# Side-chain changes in a minibinder against a DUF1573 protein

The target is a DUF1573 domain-containing protein from Flavobacterium, and the sequence used may be a single domain of it.

Target sequence: MKHKIILGLFVITTMSCNRSKSEYATLKTEKTFDFGTISIHDTVNHVFEVKNTSDKKLEISQIGTSCGCTGAIISDSIVSKNESAKIKVQFIPKKDQVGQINNSIVIEANTNPPFTTIYIKGTVKE

The starting design was a 77-residue minibinder: DNSFTVELRWFVDEEGNRIYYSPVRVGGLTLRFFKISREEALRAAREVEEALAKAPPSERRRLLRELMRKHGVVLLQ

Modelled complex:
Amino acid sequence: MKHKIILGLFVITTMSCNRSKSEYATLKTEKTFDFGTISIHDTVNHVFEVKNTSDKKLEISQIGTSCGCTGAIISDSIVSKNESAKIKVQFIPKKDQVGQINNSIVIEANTNPPFTTIYIKGTVKE
Amino acid sequence: DNSFTVELRWFVDEEGNRIYYSPVRVGGLTLRFFKISREEALRAAREVEEALAKAPPSERRRLLRELMRKHGVVLLQ
Repeated sequence: MKHKIILGLFVITTMSCNRSKSEYATLKTEKTFDFGTISIHDTVNHVFEVKNTSDKKLEISQIGTSCGCTGAIISDSIVSKNESAKIKVQFIPKKDQVGQINNSIVIEANTNPPFTTIYIKGTVKE
Repeated sequence: DNSFTVELRWFVDEEGNRIYYSPVRVGGLTLRFFKISREEALRAAREVEEALAKAPPSERRRLLRELMRKHGVVLLQ
């Protein structure tokens, strides 16, 4: 196997970095939605509000989910101060997903760090 | 020669979980396929790179959309 070994980049949250703070937006969002217990015939729908808590425009460039069974749609990719984008998330269980669910959704934006993870969690019963 | 350079990166989320990704550059875009394991991230990157390398340029956009849907990626406007 010919891989160049790339050590994991230290994801630096530079809380003490004086100059970097002014270049980045900040956001606030619900971290986890617990849908409780559902049957495999149910669909989970939830809206995460992602509020821009900074003076900079919040620019969301990508949303990634941990599997294709969880889809996401966002209302706005550029969010003004004190306004919110809405991320509509839909989880449709597959027949083989009985059990505990822990699906991550990663929001990439002009924040520091640039990746914010939020979750859909719960239990799927037959 | 079938050598690939695969860039593997990761971050730790607020729950302490390590999330892996391997950036894929396509048509001026950088796409990130987030996975909870190193092996899954490497496999996804390899799948995307191999599929795009074999495809004629005219088909690459279609294949990329399929791979993005498979791996849960939503690009914004």

The site has two neighbouring parts: an exposed strand edge around the target's Gln62 to Thr65, which paired with the binder's fourth strand, and a sheet face bearing the target's Val106, Glu108, Phe115, Thr117 and Tyr119. All structures and binding changes here are a computational model's predictions, and none was observed experimentally.

Each design was made from the best design so far and compared with it. Every change was to the binder.

## p.Glu7Met/p.Phe11Glu/p.Tyr21Ile/p.Leu31Asp

For this variant, predicted affinity declined sharply, and the model could not place the binder reliably. The binder's Phe11 had rested against the target's Val106 and Phe115, and its Tyr21 against Phe115; the other two positions had little or no contact. Putting a charge on that hydrophobic patch was probably costly, although the changes were not separated.

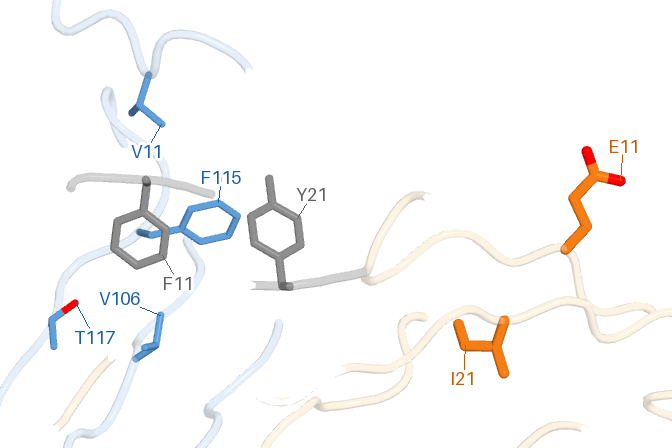
The p.Phe11Glu/p.Tyr21Ile changes, laid onto the earlier pose near target Val106 and Phe115, with old side chains gray, new ones orange and target residues blue. Only one of the repeated predictions is pictured each time, with dashes for its possible hydrogen bonds; the text goes by what most predictions agree on, which may be fewer bonds.

## p.Phe4Tyr/p.Pro23Ala/p.Ser58Glu/p.Val73Gln

In this model, these changes appeared to leave the binder better at binding, and all were carried forward. Only position 73, on the binder's fourth strand, made steady contact. Valine had simply leaned on the target's Gln62, whereas glutamine hydrogen-bonded to it and to the Thr65 backbone and lay against Gly64. The binder's Leu75 lost contact with Gln62. An amide suits a polar strand edge, but this design alone could not assign the credit.

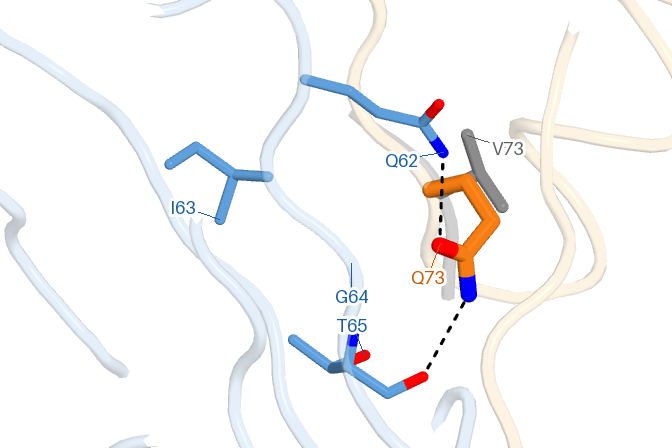
The p.Val73Gln change beside target Gln62, Gly64 and Thr65.

## p.Glu14Met/p.Ile19Glu/p.Arg32His/p.Leu76Phe

For the binder in complex with the target, this combination was predicted to be strongly affinity-reducing, with no dependable pose. It removed the charges behind salt bridges from binder Glu14 to target Lys31 and from binder Arg32 to target Glu108. It also charged a position touching the target's Thr117 and enlarged one beside its Ile60 and Ile74. Any of these could have contributed.

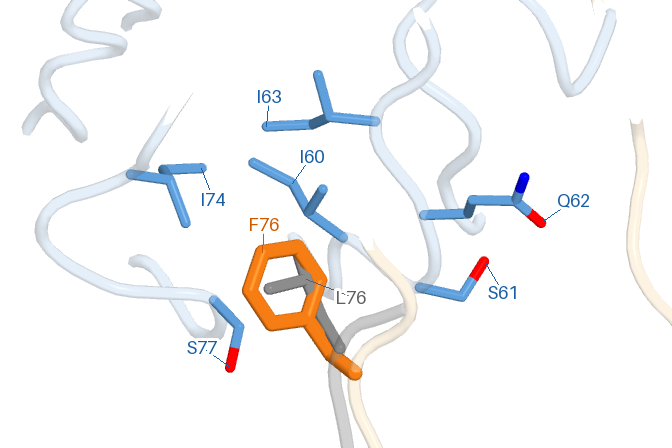
The p.Leu76Phe change near target Ile60, Ser61 and Ile74.

## p.Arg32Met/p.Phe34Val/p.Ile36Glu/p.Gly72Asn

Our model suggested that these changes hindered recognition of the target, and it gave no trustworthy complex. Methionine could not keep the salt bridge to target Glu108, and valine offered less surface than the binder's Phe34 had laid on target Val106 and Phe115. The binder's Gly72 had hydrogen-bonded to target Thr65 through its backbone, which a side chain might disturb. The individual costs remained unknown.

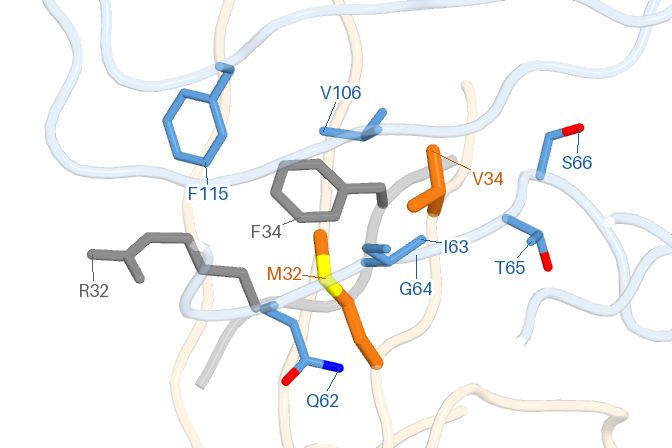
The p.Arg32Met/p.Phe34Val changes near target Gln62, Val106 and Phe115.

## p.Glu14Arg/p.Arg32Lys/p.Phe34Ile/p.Gln73Ser

Put simply, these changes were predicted to make the binder stick far less tightly, again without a reliable pose. Lysine preserved the charge facing target Glu108, but the charge facing target Lys31 was reversed, the ring on target Val106 and Phe115 was gone, and serine had less reach toward target Gln62 and Thr65. With so much altered, lysine itself could not be judged.

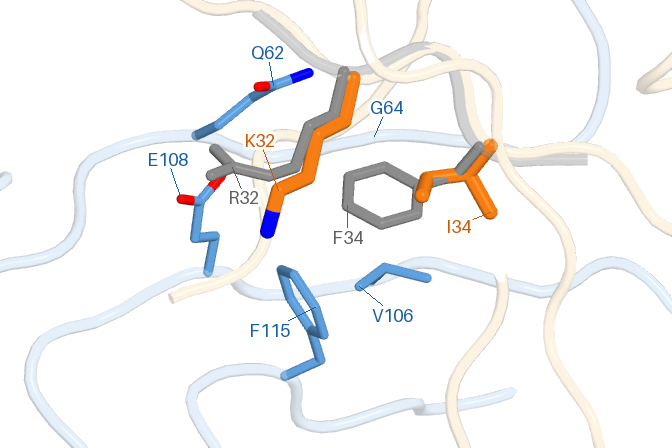
The p.Arg32Lys/p.Phe34Ile changes, laid onto the earlier pose near target Val106, Glu108 and Phe115.

## p.Ile36Val

With p.Ile36Val, the modelled interaction was essentially undisturbed, and the change was not kept. Isoleucine in this binder loop had only grazed the target's Ser66 and Asn102. Valine settled against Ser66, and the binder's Val74 picked up target Ala72. Neither aliphatic side chain could hydrogen-bond to these polar neighbours, which may explain the tie.

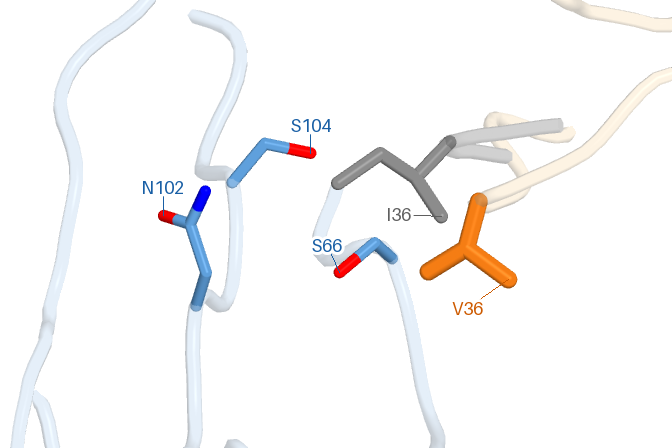
The p.Ile36Val change beside target Ser66, Asn102 and Ser104.

## p.Phe34Ile

For the p.Phe34Ile variant, predicted affinity declined steeply, and no convincing pose remained. This isolated the position on the binder's third strand that covered target Val106 and Phe115. Isoleucine is also hydrophobic, so the reach and flat shape of the ring probably mattered.

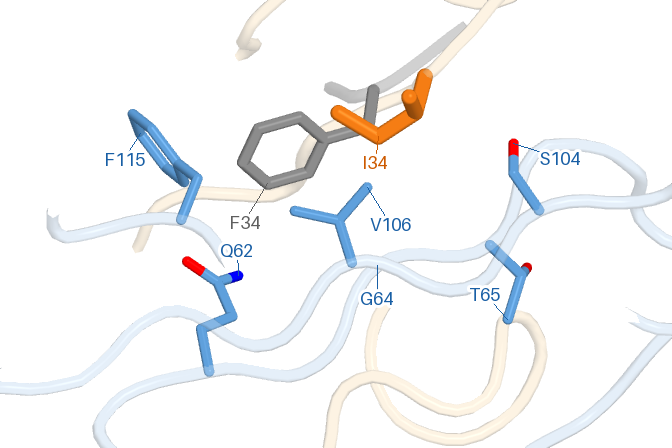
The p.Phe34Ile change near target Val106 and Phe115.

## p.Gln73Ile

In this model, p.Gln73Ile appeared to leave the binder worse at binding. Isoleucine touched the target's Gln62 but lost the hydrogen bonds to it and to the Thr65 backbone, along with the contact at Gly64. This supported the inference that glutamine's amide had helped when it was introduced.

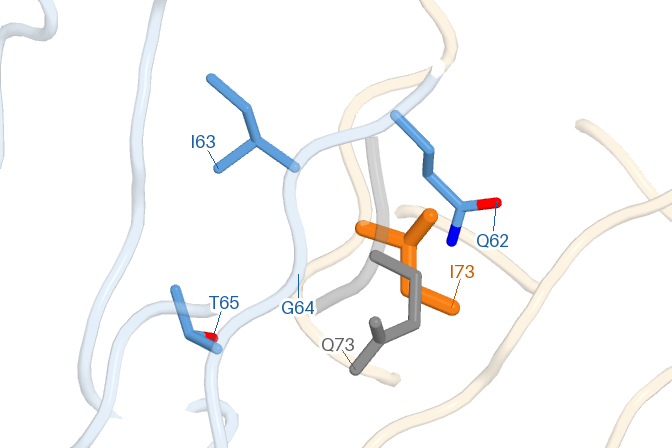
The p.Gln73Ile change beside target Gln62, Gly64 and Thr65.

## p.Ile36Gln

For the binder in complex, p.Ile36Gln was predicted to be strongly affinity-enhancing, and it joined the best design so far. Where isoleucine had scarcely reached the target, glutamine nestled against target Ser66 and Ser104, hydrogen-bonding to Ser66 and to the backbone of Asn102 and Ser104. A long, neutral side chain that both donates and accepts hydrogen bonds seemed well matched to this polar corner.

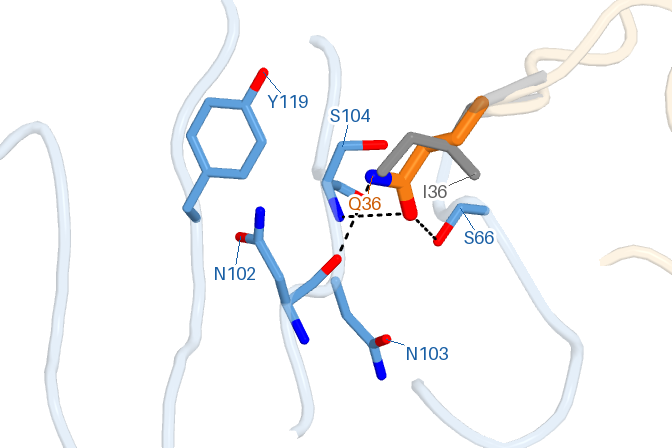
The p.Ile36Gln change among target Ser66, Asn102 and Ser104.

## p.Gln36Asp

Our model suggested that p.Gln36Asp hindered recognition. Aspartate hydrogen-bonded to the target's Ser66 and Ser104, but the bonds to the target backbone disappeared. Its shorter reach, its charge or its inability to donate a hydrogen bond could each have been responsible.

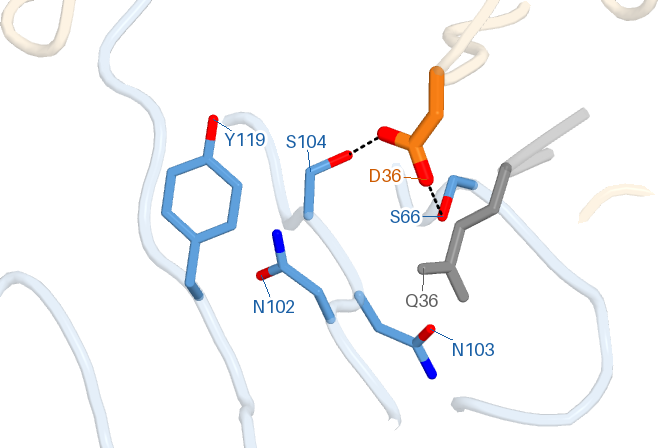
The p.Gln36Asp change among target Ser66, Asn102 and Ser104.

## p.Glu14Lys

Put simply, p.Glu14Lys was predicted to make the binder stick less tightly. Glutamate in this binder loop had formed a salt bridge with target Lys31, whereas lysine found no steady partner. The binder's Glu15 took over the bridge and its Val74 gained contact with target Ile63, apparently without making up for the reversed charge.

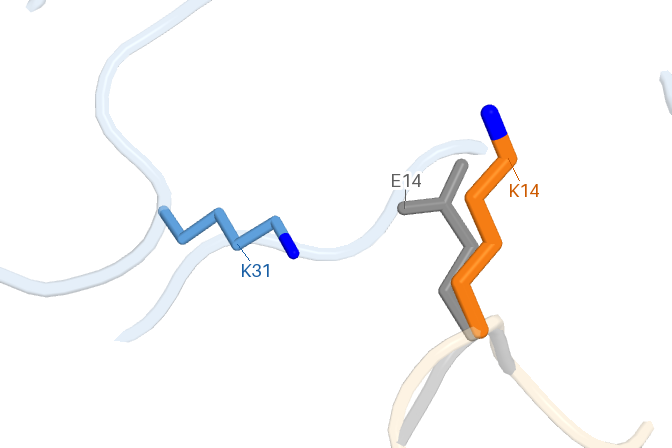
The p.Glu14Lys change near target Lys31.

## p.Leu76Ala

Due to p.Leu76Ala, the modelled interaction was reinforced, and this became the best design so far. Near the binder's C-terminus, alanine kept leucine's backbone hydrogen bond to target Ser61 and its contacts with target Ile60, Ile74 and Ser77, losing the one with Gln62. A large side chain seemed unnecessary, but the contacts did not explain the gain.

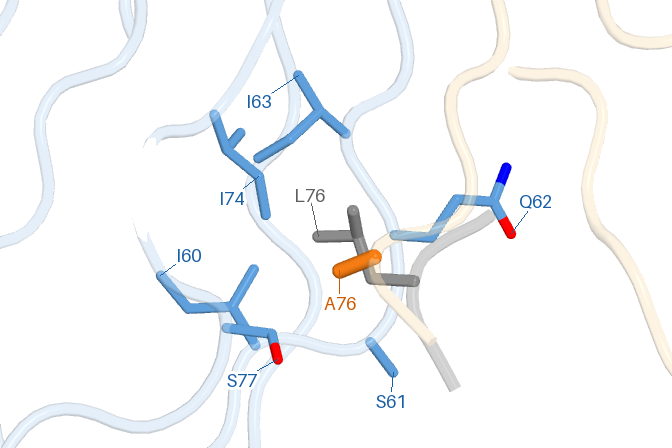
The p.Leu76Ala change near target Ile60, Ser61, Ile74 and Ser77.

## p.Phe34Thr

For the p.Phe34Thr variant, predicted affinity fell sharply, and the binder's placement became uncertain. Threonine is small, partly polar and branched close to the backbone. Like isoleucine, it probably could not cover target Val106 and Phe115 as the ring had.

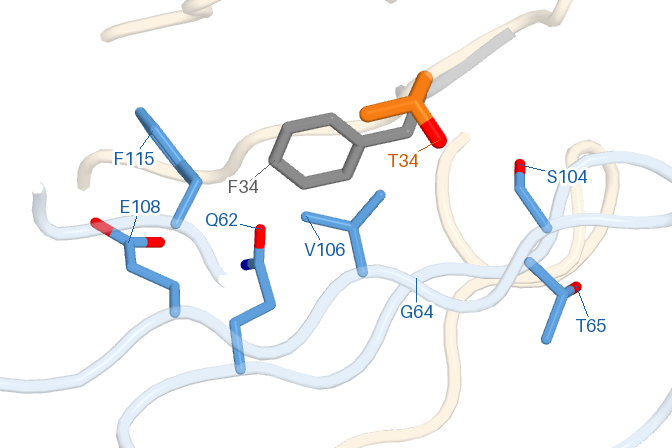
The p.Phe34Thr change near target Val106 and Phe115.

## p.Tyr21Met/p.His71Tyr/p.Gln73Val/p.Ala76Met

In this model, these changes appeared to leave the binder no better or worse at binding, and they were not kept. The binder's Met21 still touched target Phe115, Tyr71 stayed marginal, and Met76 added contact with target Ile63. Its Val73 lost glutamine's hydrogen bonds, and its Gln36 lost the bond to target Ser66, while its Glu15 gained bonds to target Thr32 and Lys121. Gains and losses may have cancelled, so no single change could be called neutral.

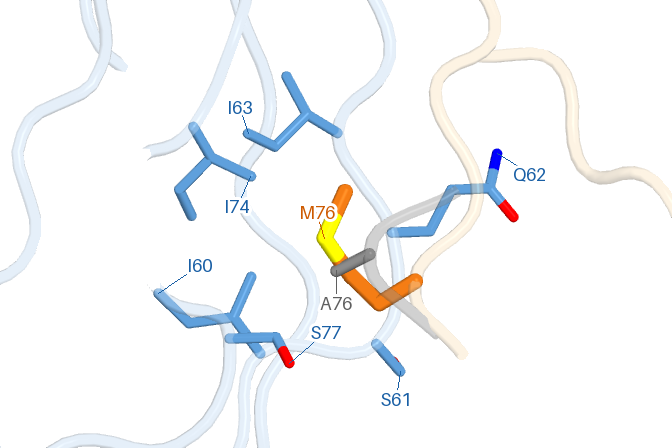
The p.Ala76Met change near target Ile60, Ile63 and Ile74.

## p.Gln36Glu

For the binder in complex, p.Gln36Glu was predicted to be affinity-reducing. Glutamate still touched target Ser66 but lost the hydrogen bonds to it and to the Asn102 backbone. Because glutamate matches glutamine in length, this result and the aspartate one together pointed to a need for a neutral hydrogen-bond donor.

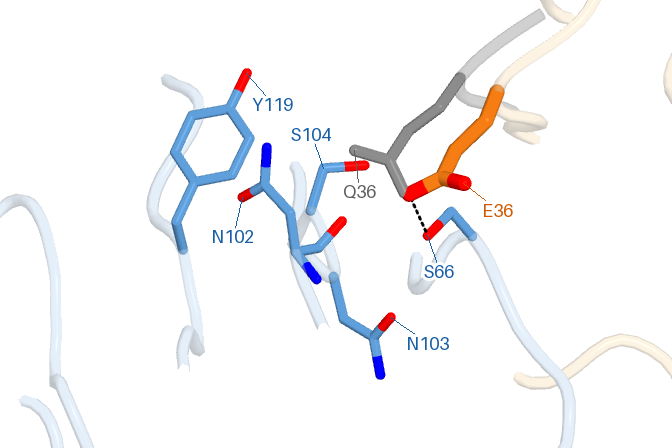
The p.Gln36Glu change among target Ser66, Asn102 and Ser104.

## p.Phe11Val

Our model suggested that p.Phe11Val greatly hindered recognition. On the binder's first strand, valine kept contact with target Phe115 but not Val106. The binder's Asp13 and Ile19 also left target Thr117, and Asp13 lost its hydrogen bond to target Tyr119. The ring may have helped seat this whole side of the interface.

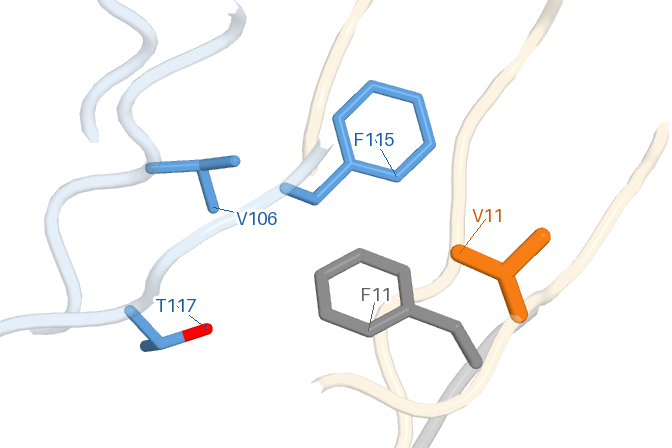
The p.Phe11Val change near target Val106, Phe115 and Thr117.

## p.Phe11Leu

Put simply, p.Phe11Leu was predicted to make the binder stick much less tightly. Although larger than valine, leucine also missed target Val106. The binder's Ile19 gained that contact, but its Tyr21 left target Phe115 and its Asn17 lost a hydrogen bond to target Tyr119. Hydrophobicity without the ring again seemed insufficient.

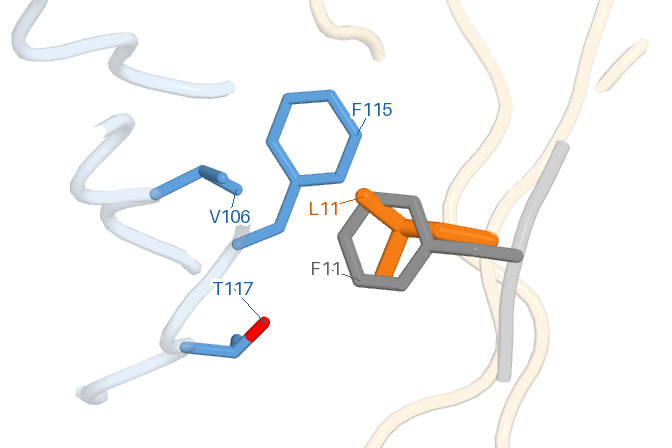
The p.Phe11Leu change near target Val106, Phe115 and Thr117.

## p.Glu14Arg

Due to p.Glu14Arg, the modelled interaction was undermined. The salt bridge to target Lys31 vanished, arginine made no lasting contact, and some contacts elsewhere slipped, including binder Gln36 with target Ser104. As with lysine, a positive charge seemed poorly suited to facing Lys31.

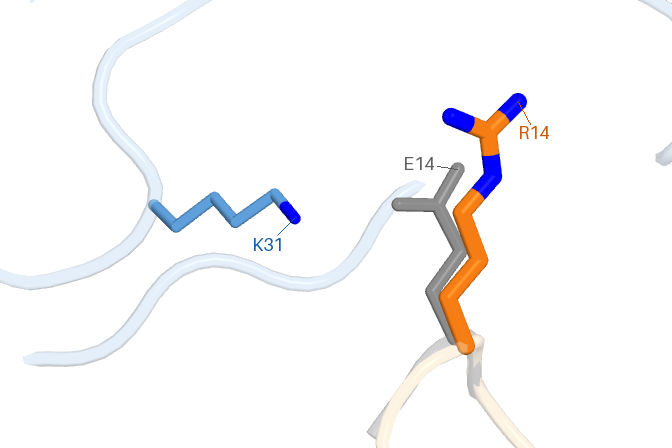
The p.Glu14Arg change near target Lys31.

## What this target wants from a binder

The best design overall carried p.Phe4Tyr/p.Pro23Ala/p.Ile36Gln/p.Ser58Glu/p.Val73Gln/p.Leu76Ala. It was predicted to bind far better than the starting design, with a confidently modelled interface.

Final sequence: DNSYTVELRWFVDEEGNRIYYSAVRVGGLTLRFFKQSREEALRAAREVEEALAKAPPEERRRLLRELMRKHGQVLAQ

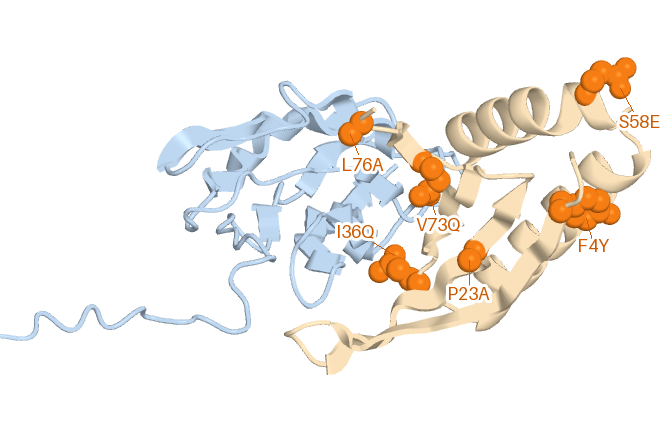
The final complex, with the target pale blue, the binder pale orange and side chains that differ from the start as orange spheres.

The predictions favored phenylalanine at binder positions 11 and 34, covering the target's Val106 and Phe115. At the polar edge they favored glutamine: at binder position 36, against target Ser66 and the backbone near Asn102, and, less strongly, at 73, against target Gln62 and Thr65. Backbone bonds from binder positions 72, 74 and 76 held the target's exposed strand, and alanine sufficed at 76.

They also favored binder Glu14 opposite target Lys31. The binder's Arg32 paired with target Glu108 and looked worth keeping, although it was never changed alone. The changes to avoid, on these predictions, were smaller non-aromatic side chains at binder positions 11 and 34, an acid at 36, a positive charge at 14 and isoleucine at 73.